Client: The target is 16S rRNA (guanine(966)-N(2))-methyltransferase RsmD from a Chloroflexota bacterium.

Target sequence: MRVIAGSAGGLRLAAPPERGTRPITDRVKETLFGILGQRVFDARCCDLYAGSGAIGIEALSRGAAHCDFVEQSRTALATIRENLARTGLSGDATLHRVAVAAFLASPSAQEYDLAFLDPPYEQRDILAPLERLLPHLADGATVVVKHFWRTPIPEPKGLARWRERRFGETAITFLAAGTAEHTLEEP

Starting minibinder: MEELRRAFHNYLDAMIESRLADRDPSSTPEEVARARAEARRARARFYRAMREHGMTLQETAQRFL

Predicted starting complex, target first:
């Protein structure tokens, strides 16, 4: 896989050594960031369930200000570190070897304009991570969830879906944080 | 608005240059640190210019990016 655009555009990324994982495809990533558009510029980001870091690294390459990468796996975290070094983005990233729930409960979690969630398929509870994330979202922030297409994505109070795209069995759902826009949604 | 446009592009250029310096194996740690410090200063000037023009980050990026 590779970085598609930005300062690291065209550079190749290492995948984690783990078998059975399905890395995000270049096509899915290109569409995801095409929809995000200018929201990425100077954004404070988190890449929750980061894996190889491909999503957070793409955001940084496209001009995000900083990204917190959250990943429990020691080997996946080593892959993220290697990829950040390859792309010259280490100085704009912080790596956290910790469960997402513990990260979001800790003082290490900051305020975010852009948050990415790519939980493993066996994790069915999407509501709890979203609720834990919500206090860390700036007004107007975007949450991007990569999930199995049949998995319902909840809308806790304070988050509203505004876009979804499907790629075979994978779907990407976009949620907006904020007070003004979700109050204008039709019932 | 020309002031804000210049501040925006100066920050974008400094950010890119700091990341390219970090990636370049011929860069010294001091050169990388200097490039990052310059990007931080450019960011501060950019945010001051946005504030003075009453512009949000999204509006500015949409206009000049």
């Amino acid at each position: 896989m590779r970085v598609i655009a930005g300062s690291a555009g065209g550079l190749r990324l290492a995948a984690p050594p783990e078998r059975g994982t399905r890395p995000i495809t270049d096509r899915v990533k290109e569409t995801l960031f095409g929809i995000l558009g200018q929201r990425v510029f100077d954004a404070r980001c988190c890449d929750l369930y980061a894996g190889s870091g491909a999503i957070g690294i793409e955001a940084l390459s496209r001009g995000a200000a900083h990204c917190d990468f959250v990943e429990q796996s020691r080997t996946a975290l080593a892959t993220i570190r290697e990829n950040l070094a390859r792309t010259g983005l280490s100085g704009d990233a912080t790596l956290h070897r910790v469960a997402v729930a513990a990260f979001l409960a800790s003082p290490s979690a900051q305020e975010y304009d852009l948050a990415f969630l790519d939980p493993p398929y066996e994790q069915r509870d999407i509501l709890a991570p979203l609720e834990r994330l919500l206090p860390h979202l700036a007004d107007g922030a975007t949450v991007v969830v990569k999930h199995f297409w049949r998995t319902p994505i909840p809308e806790p109070k304070g988050l509203a879906r505004w876009r979804e795209r499907r790629f075979g069995e994978t779907a990407i759902t976009f949620l907006a944080a904020g007070t003004a826009e979700h109050t204008l949604e039709e019932p | 608005m020309e002031e804000l446009r210049r501040a925006f592009h100066n920050y974008l250029d400094a950010m890119i240059e700091s990341r390219l310096a970090d990636r370049d194996p011929s860069s010294t740690p001091e050169e990388v640190a200097r490039a990052r410090a310059e990007a931080r200063r450019a960011r501060a000037r950019f945010y001051r210019a946005m504030r003075e023009h009453g512009m949000t980050l999204q509006e500015t990026a949409q206009r000049f990016l």

Consultant: All structures and binding outcomes here are computed predictions, with no experimental backing.

Client: I'd welcome your opinion on whether changing the binder's arginine 19 to histidine pushes affinity up or down.

Consultant: Far down, by prediction. Arg19, on helix 1, hydrogen-bonds to the target backbone at Leu60 and Ala64, lies against Leu89 and forms a salt bridge with Asp92. Histidine is shorter and mostly uncharged, so it probably cannot span those partners. No reliable binding arrangement emerges, and the start remains the working design.

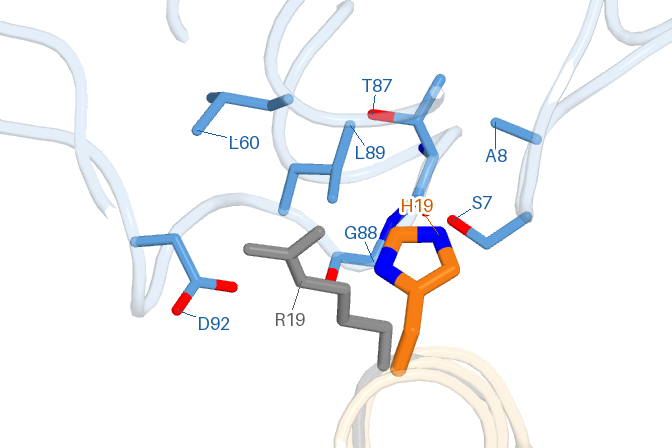
Arginine 19 to histidine, overlaid on the earlier pose, with the old side chain gray, the new one orange and target residues, including Leu60, Leu89 and Asp92, blue. Here and below, any dashes link polar atoms that lie close in one sampled model; a bond that most other predictions lack is treated as absent in the text.

Client: How would arginine 23 to valine change the interaction?

Consultant: It is predicted to weaken it greatly. Arg23, one turn further along helix 1, hydrogen-bonds to the backbone of the target's Ser7 and rests against Leu11, Arg86, Thr87 and Gly88. Valine has neither the reach nor a side-chain donor, which may be why this candidate cannot be placed with confidence.

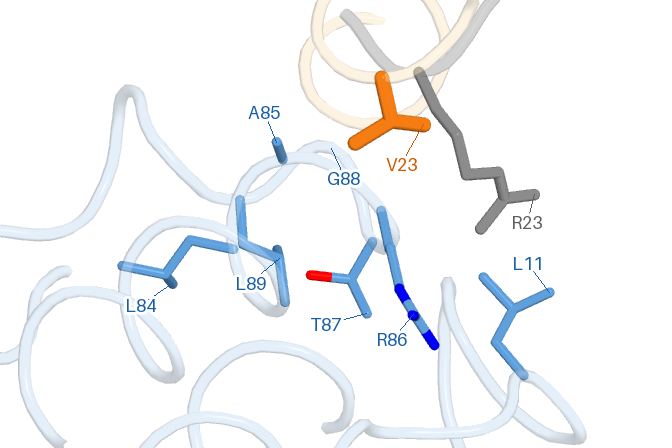
Arginine 23 to valine, overlaid on the earlier pose near target Leu11, Arg86 and Thr87.

Client: True or false: relative to the working design, leucine 65 to methionine would favor binding.

Consultant: True, in the model. At the binder's tail, leucine touches only the target's Gln38, whereas methionine also reaches Phe41. Its longer, flexible chain plausibly helps cover that aromatic ring. This candidate becomes the working design.

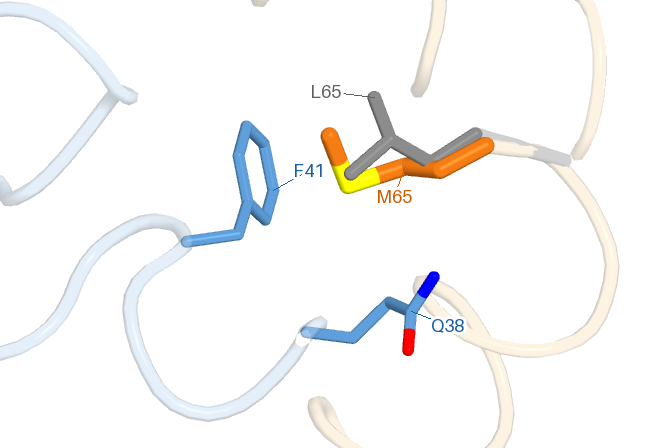
Leucine 65 to methionine, with target Gln38 and Phe41.

Client: Which direction does affinity move with arginine 36 to glutamate?

Consultant: Steeply downward, as computed. In the working design, Arg36 on helix 2 lies against the target's Gly91, hydrogen-bonds to its backbone and forms a salt bridge with Asp92. Glutamate would probably repel that aspartate, and no dependable complex is predicted.

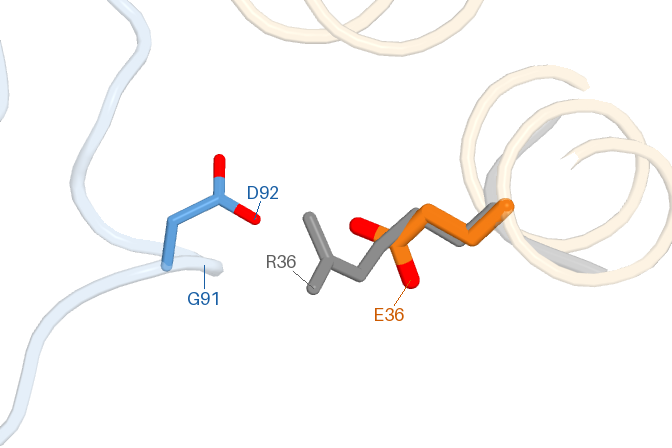
Arginine 36 to glutamate, with target Gly91 and Asp92.

Client: Would arginine 36 to tyrosine help or hurt?

Consultant: Hurt, the prediction says, though less than glutamate. Tyrosine still touches the target's Gly91 but loses the hydrogen bond and salt bridge. The order suggests that beside Asp92, positive charge beats neutral and neutral beats negative. Arg36 stays.

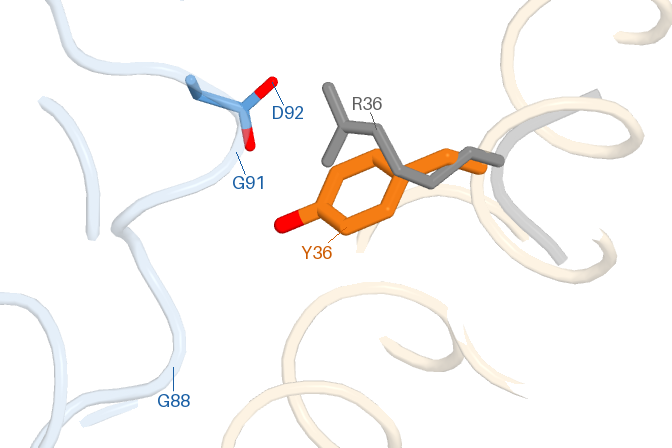
Arginine 36 to tyrosine, with target Gly88, Gly91 and Asp92.

Client: Evaluate the effect of arginine 23 to valine on affinity, now with Met65 present.

Consultant: Predicted affinity again falls sharply. The binder has no trustworthy placement, so the improved tail apparently cannot make up for removing arginine's bond to the target's Ser7 and the packing around it.

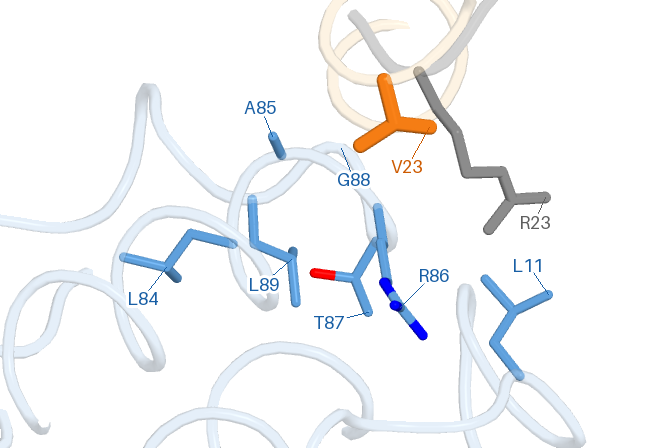
Arginine 23 to valine, superimposed on the earlier pose beside target Leu11, Thr87 and Gly88.

Client: In your opinion, does leucine 57 to valine push affinity up or down?

Consultant: Up, by a large predicted margin. On helix 3, leucine contacts the target's Phe41 and Asp42, while valine keeps only Phe41. The binder's Arg23 also loses touch with target Arg86. A smaller side chain may let the helix sit more comfortably, but the contacts alone don't explain the gain. Val57 joins Met65 in the working design.

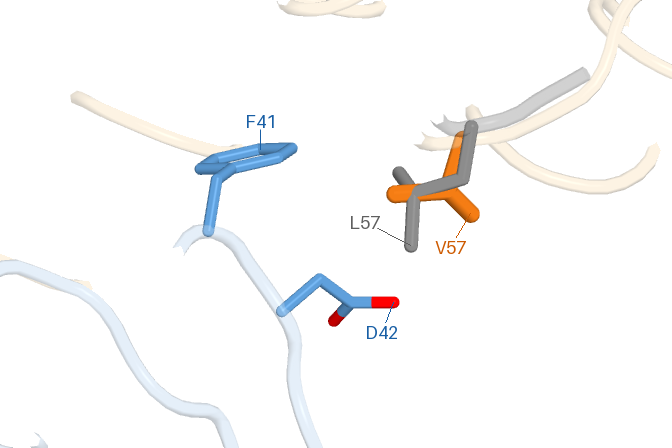
Leucine 57 to valine, with target Phe41 and Asp42.

Client: What would arginine 23 to methionine do to the interaction?

Consultant: It would weaken it severely, according to the model. Methionine lies against the target's Thr87 and Gly88 but gives up Leu11 and the Ser7 hydrogen bond. Elsewhere, binder Arg19 and Ala61 lose their packing against target Asp92 and Gln38, respectively. A long chain without arginine's polar tip seems insufficient.

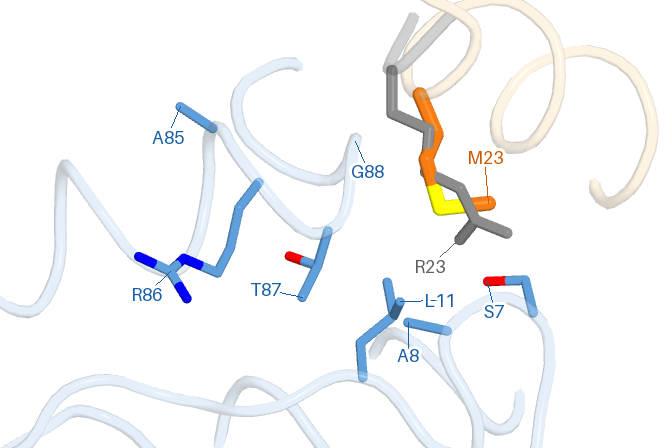
Arginine 23 to methionine, with target Ser7, Leu11, Thr87 and Gly88.

Client: True or false: glutamine 58 to leucine would improve on the working design's binding.

Consultant: False; it is predicted to disfavor binding strongly. Gln58, on helix 3, rests against the target's Arg39, and with leucine the docking becomes uncertain. A polar amide may suit that charged neighbor better than a hydrocarbon does.

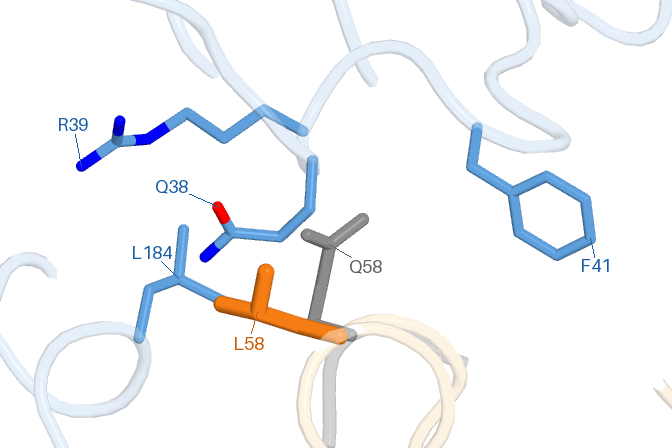
Glutamine 58 to leucine, overlaid on the earlier pose near target Gln38, Arg39 and Phe41.

Client: Which way does affinity move with glutamine 62 to alanine?

Consultant: Nowhere much; predicted affinity stays about level. Either residue at this helix 3 position only grazes the target's Gln38, so there seems little to lose. The working design keeps Gln62.

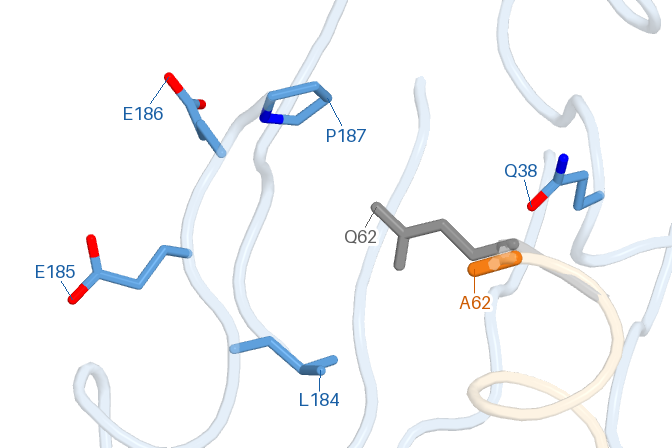
Glutamine 62 to alanine, with target Gln38 and Leu184 through Pro187.

Client: Would alanine 61 to leucine help or hurt the interaction?

Consultant: Hurt, and badly, in the prediction. Ala61 on helix 3 sits against the target's Gln38 and Phe41. Leucine probably crowds that close approach, and no convincing bound arrangement is found.

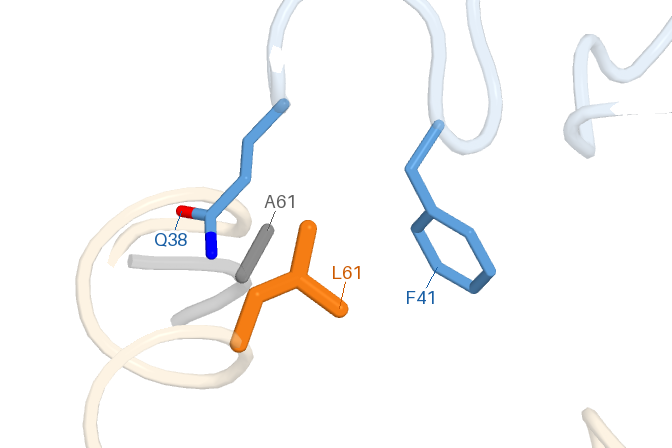
Alanine 61 to leucine, with target Gln38 and Phe41.

Client: Evaluate what methionine 15 to phenylalanine does to affinity.

Consultant: Computed affinity decreases greatly. Both residues touch the target's Gly63 from helix 1, but other contacts suffer: binder Asp22, Arg23 and Phe46 come away from target Gly88, Thr87 and Phe41, respectively. Asp22 also ends up near the target's Asp92, another negative charge. The rigid ring may be nudging the whole binder out of place.

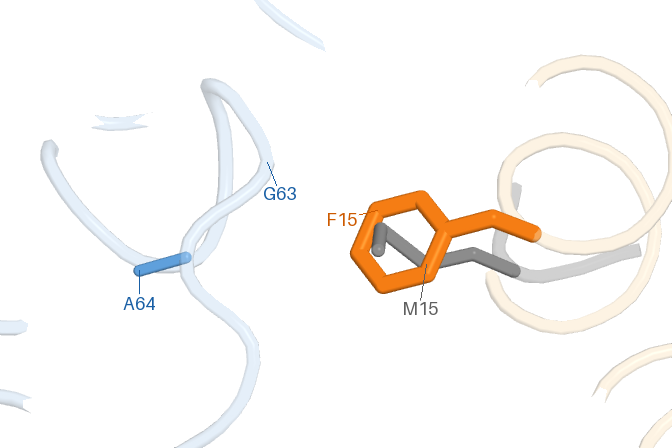
Methionine 15 to phenylalanine, with target Gly63 and Ala64.

Client: I'd welcome your view on whether glutamine 58 to isoleucine sends affinity up or down.

Consultant: A long way down, as modelled. As with leucine, replacing the glutamine beside the target's Arg39 leaves no reliable complex. Two differently shaped hydrophobic residues fare alike, hinting that polarity matters, though this contact hardly explains so large a loss.

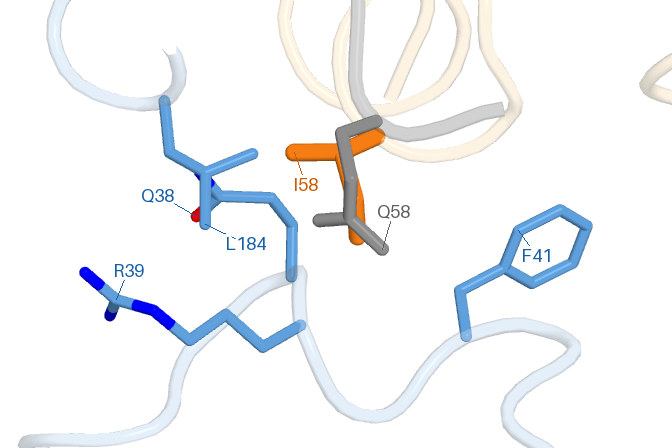
Glutamine 58 to isoleucine, overlaid on the earlier pose near target Gln38, Arg39 and Phe41.

Client: How would leucine 12 to arginine change the interaction?

Consultant: It is expected to strengthen it. This helix 1 position touches the target's Phe41 either way, and the binder's Arg36 regains a hydrogen bond to the target's Gly91 backbone. Arginine can offer an aromatic ring both a hydrocarbon stem and a positive charge, which may contribute. Arg12 enters the working design.

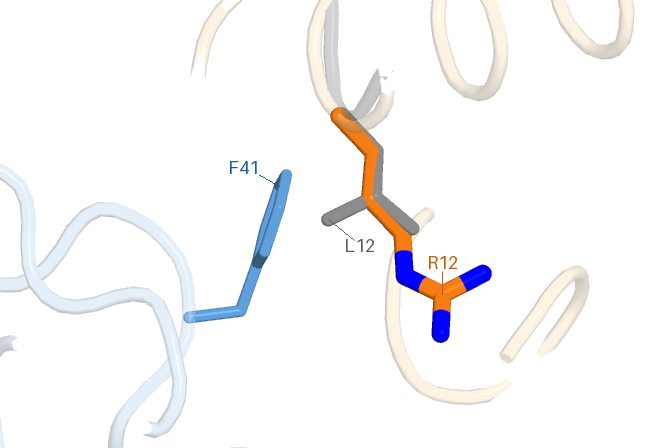
Leucine 12 to arginine, with target Phe41.

Client: True or false: leucine 20 to valine would favor binding.

Consultant: False; predicted binding is essentially unaffected. Both residues merely brush the target's Ser7 from helix 1. Binder Arg36 loses its hydrogen bond to target Gly91 at no evident cost, which cautions against crediting that bond for the previous gain. Leu20 stays.

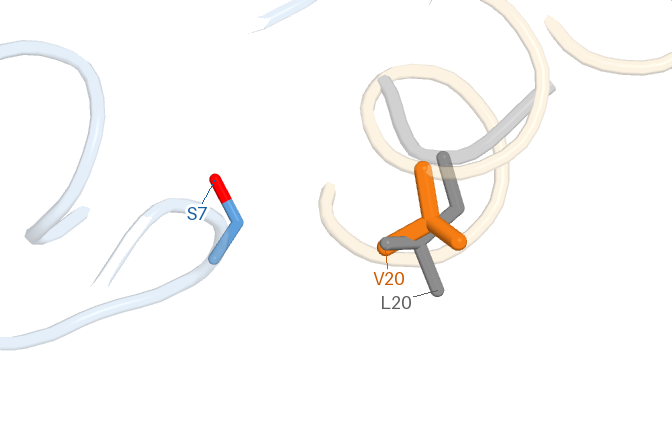
Leucine 20 to valine, with target Ser7.

Client: Where does affinity go with arginine 23 to tyrosine?

Consultant: Far downward, in the model. Tyrosine lies against the target's Leu11, Arg86 and Thr87 but lacks the Ser7 hydrogen bond and the Gly88 contact. Binder Arg36 also loses its bond to target Gly91. As with methionine, packing appears to be no substitute for arginine's hold on the backbone.

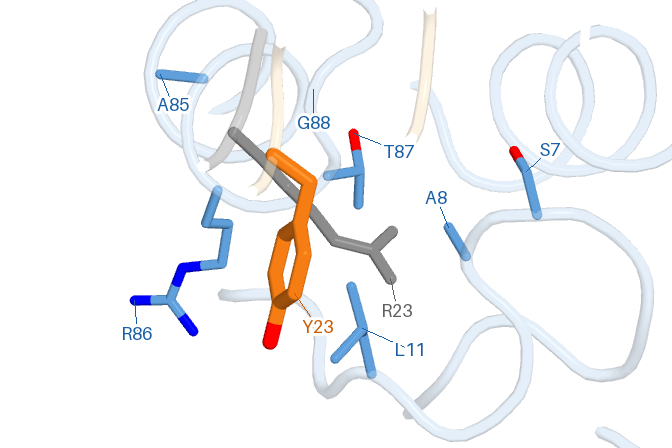
Arginine 23 to tyrosine, with target Ser7, Leu11, Arg86 and Thr87.

Client: With Arg12 in place, would alanine 61 to leucine help or hurt?

Consultant: Hurt, though the predicted loss is milder than before. Leucine keeps the target's Phe41 but loses Gln38. Binder Met15 gains contact with Phe41 while binder Phe46 loses it, suggesting that the extra bulk disturbs the fit around the ring. Ala61 stays.

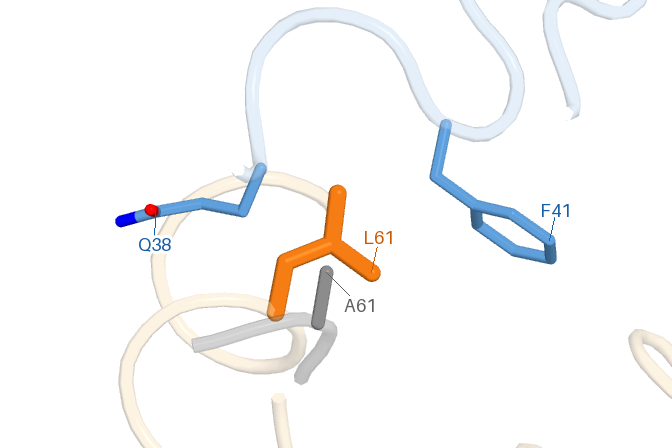
Alanine 61 to leucine, beside target Gln38 and Phe41.

Client: Evaluate the effect of phenylalanine 8 to tryptophan.

Consultant: Predicted affinity drops steeply. Phe8, on helix 1, presses against the target's Phe41, and the tryptophan candidate has no credible docked position. Its larger ring probably doesn't fit among the other side chains gathered there.

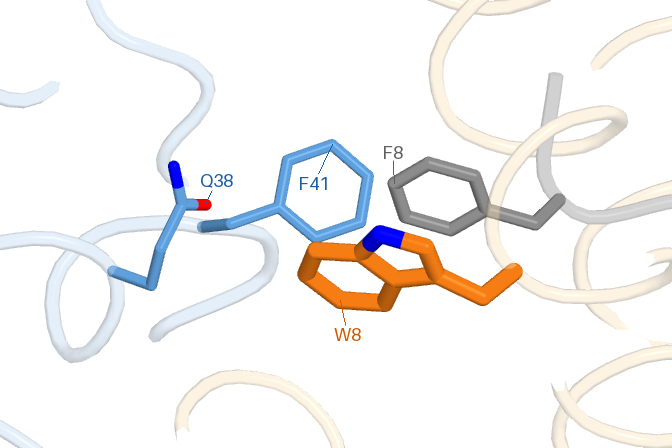
Phenylalanine 8 to tryptophan, with target Gln38 and Phe41.

Client: Which candidate comes out best overall?

Consultant: The one combining leucine 65 to methionine, leucine 57 to valine and leucine 12 to arginine. It is predicted to bind far better than the start, with a confidently modelled interface.

Its sequence is: MEELRRAFHNYRDAMIESRLADRDPSSTPEEVARARAEARRARARFYRAMREHGMTVQETAQRFM

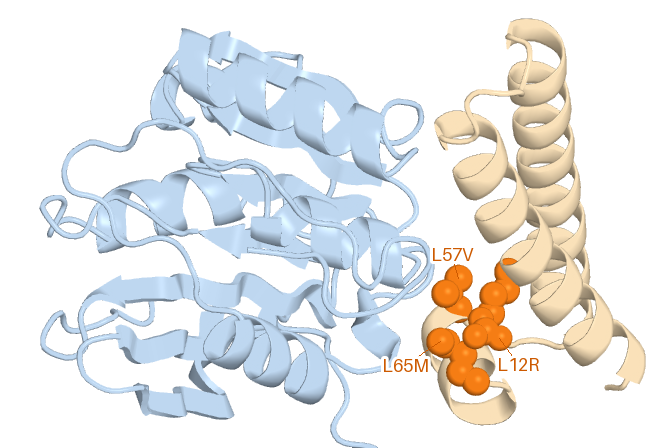
The whole final complex, with the target pale blue, the binder pale orange and the changed side chains Arg12, Val57 and Met65 as orange spheres.

Client: What does this target want from a binder?

Consultant: The predictions favor a snug enclosure of the target's Phe41, built from binder Phe8, Tyr11, Arg12, Phe46, Val57, Ala61 and Met65. All three retained replacements touch that ring. Size seems to matter, with small residues preferred at 57 and 61 and long, flexible ones at 12 and 65. Next door, the target's Asp42 takes hydrogen bonds from binder Tyr11 and Tyr47 and a salt bridge from Arg43, and touches Val57 in the final model. Positions 11, 43, 46 and 47 are never varied, so their importance is inferred from contacts alone.

The predictions also favor arginines at binder positions 19, 23 and 36, all reaching the target's backbone, with 19 and 36 pairing with its Asp92. They disfavor losing those arginines, putting negative charge near Asp92, adding bulk at 8, 15 or 61, and making Gln58 hydrophobic. Positions 20 and 62, at the rim, tolerate smaller residues but gain nothing from them.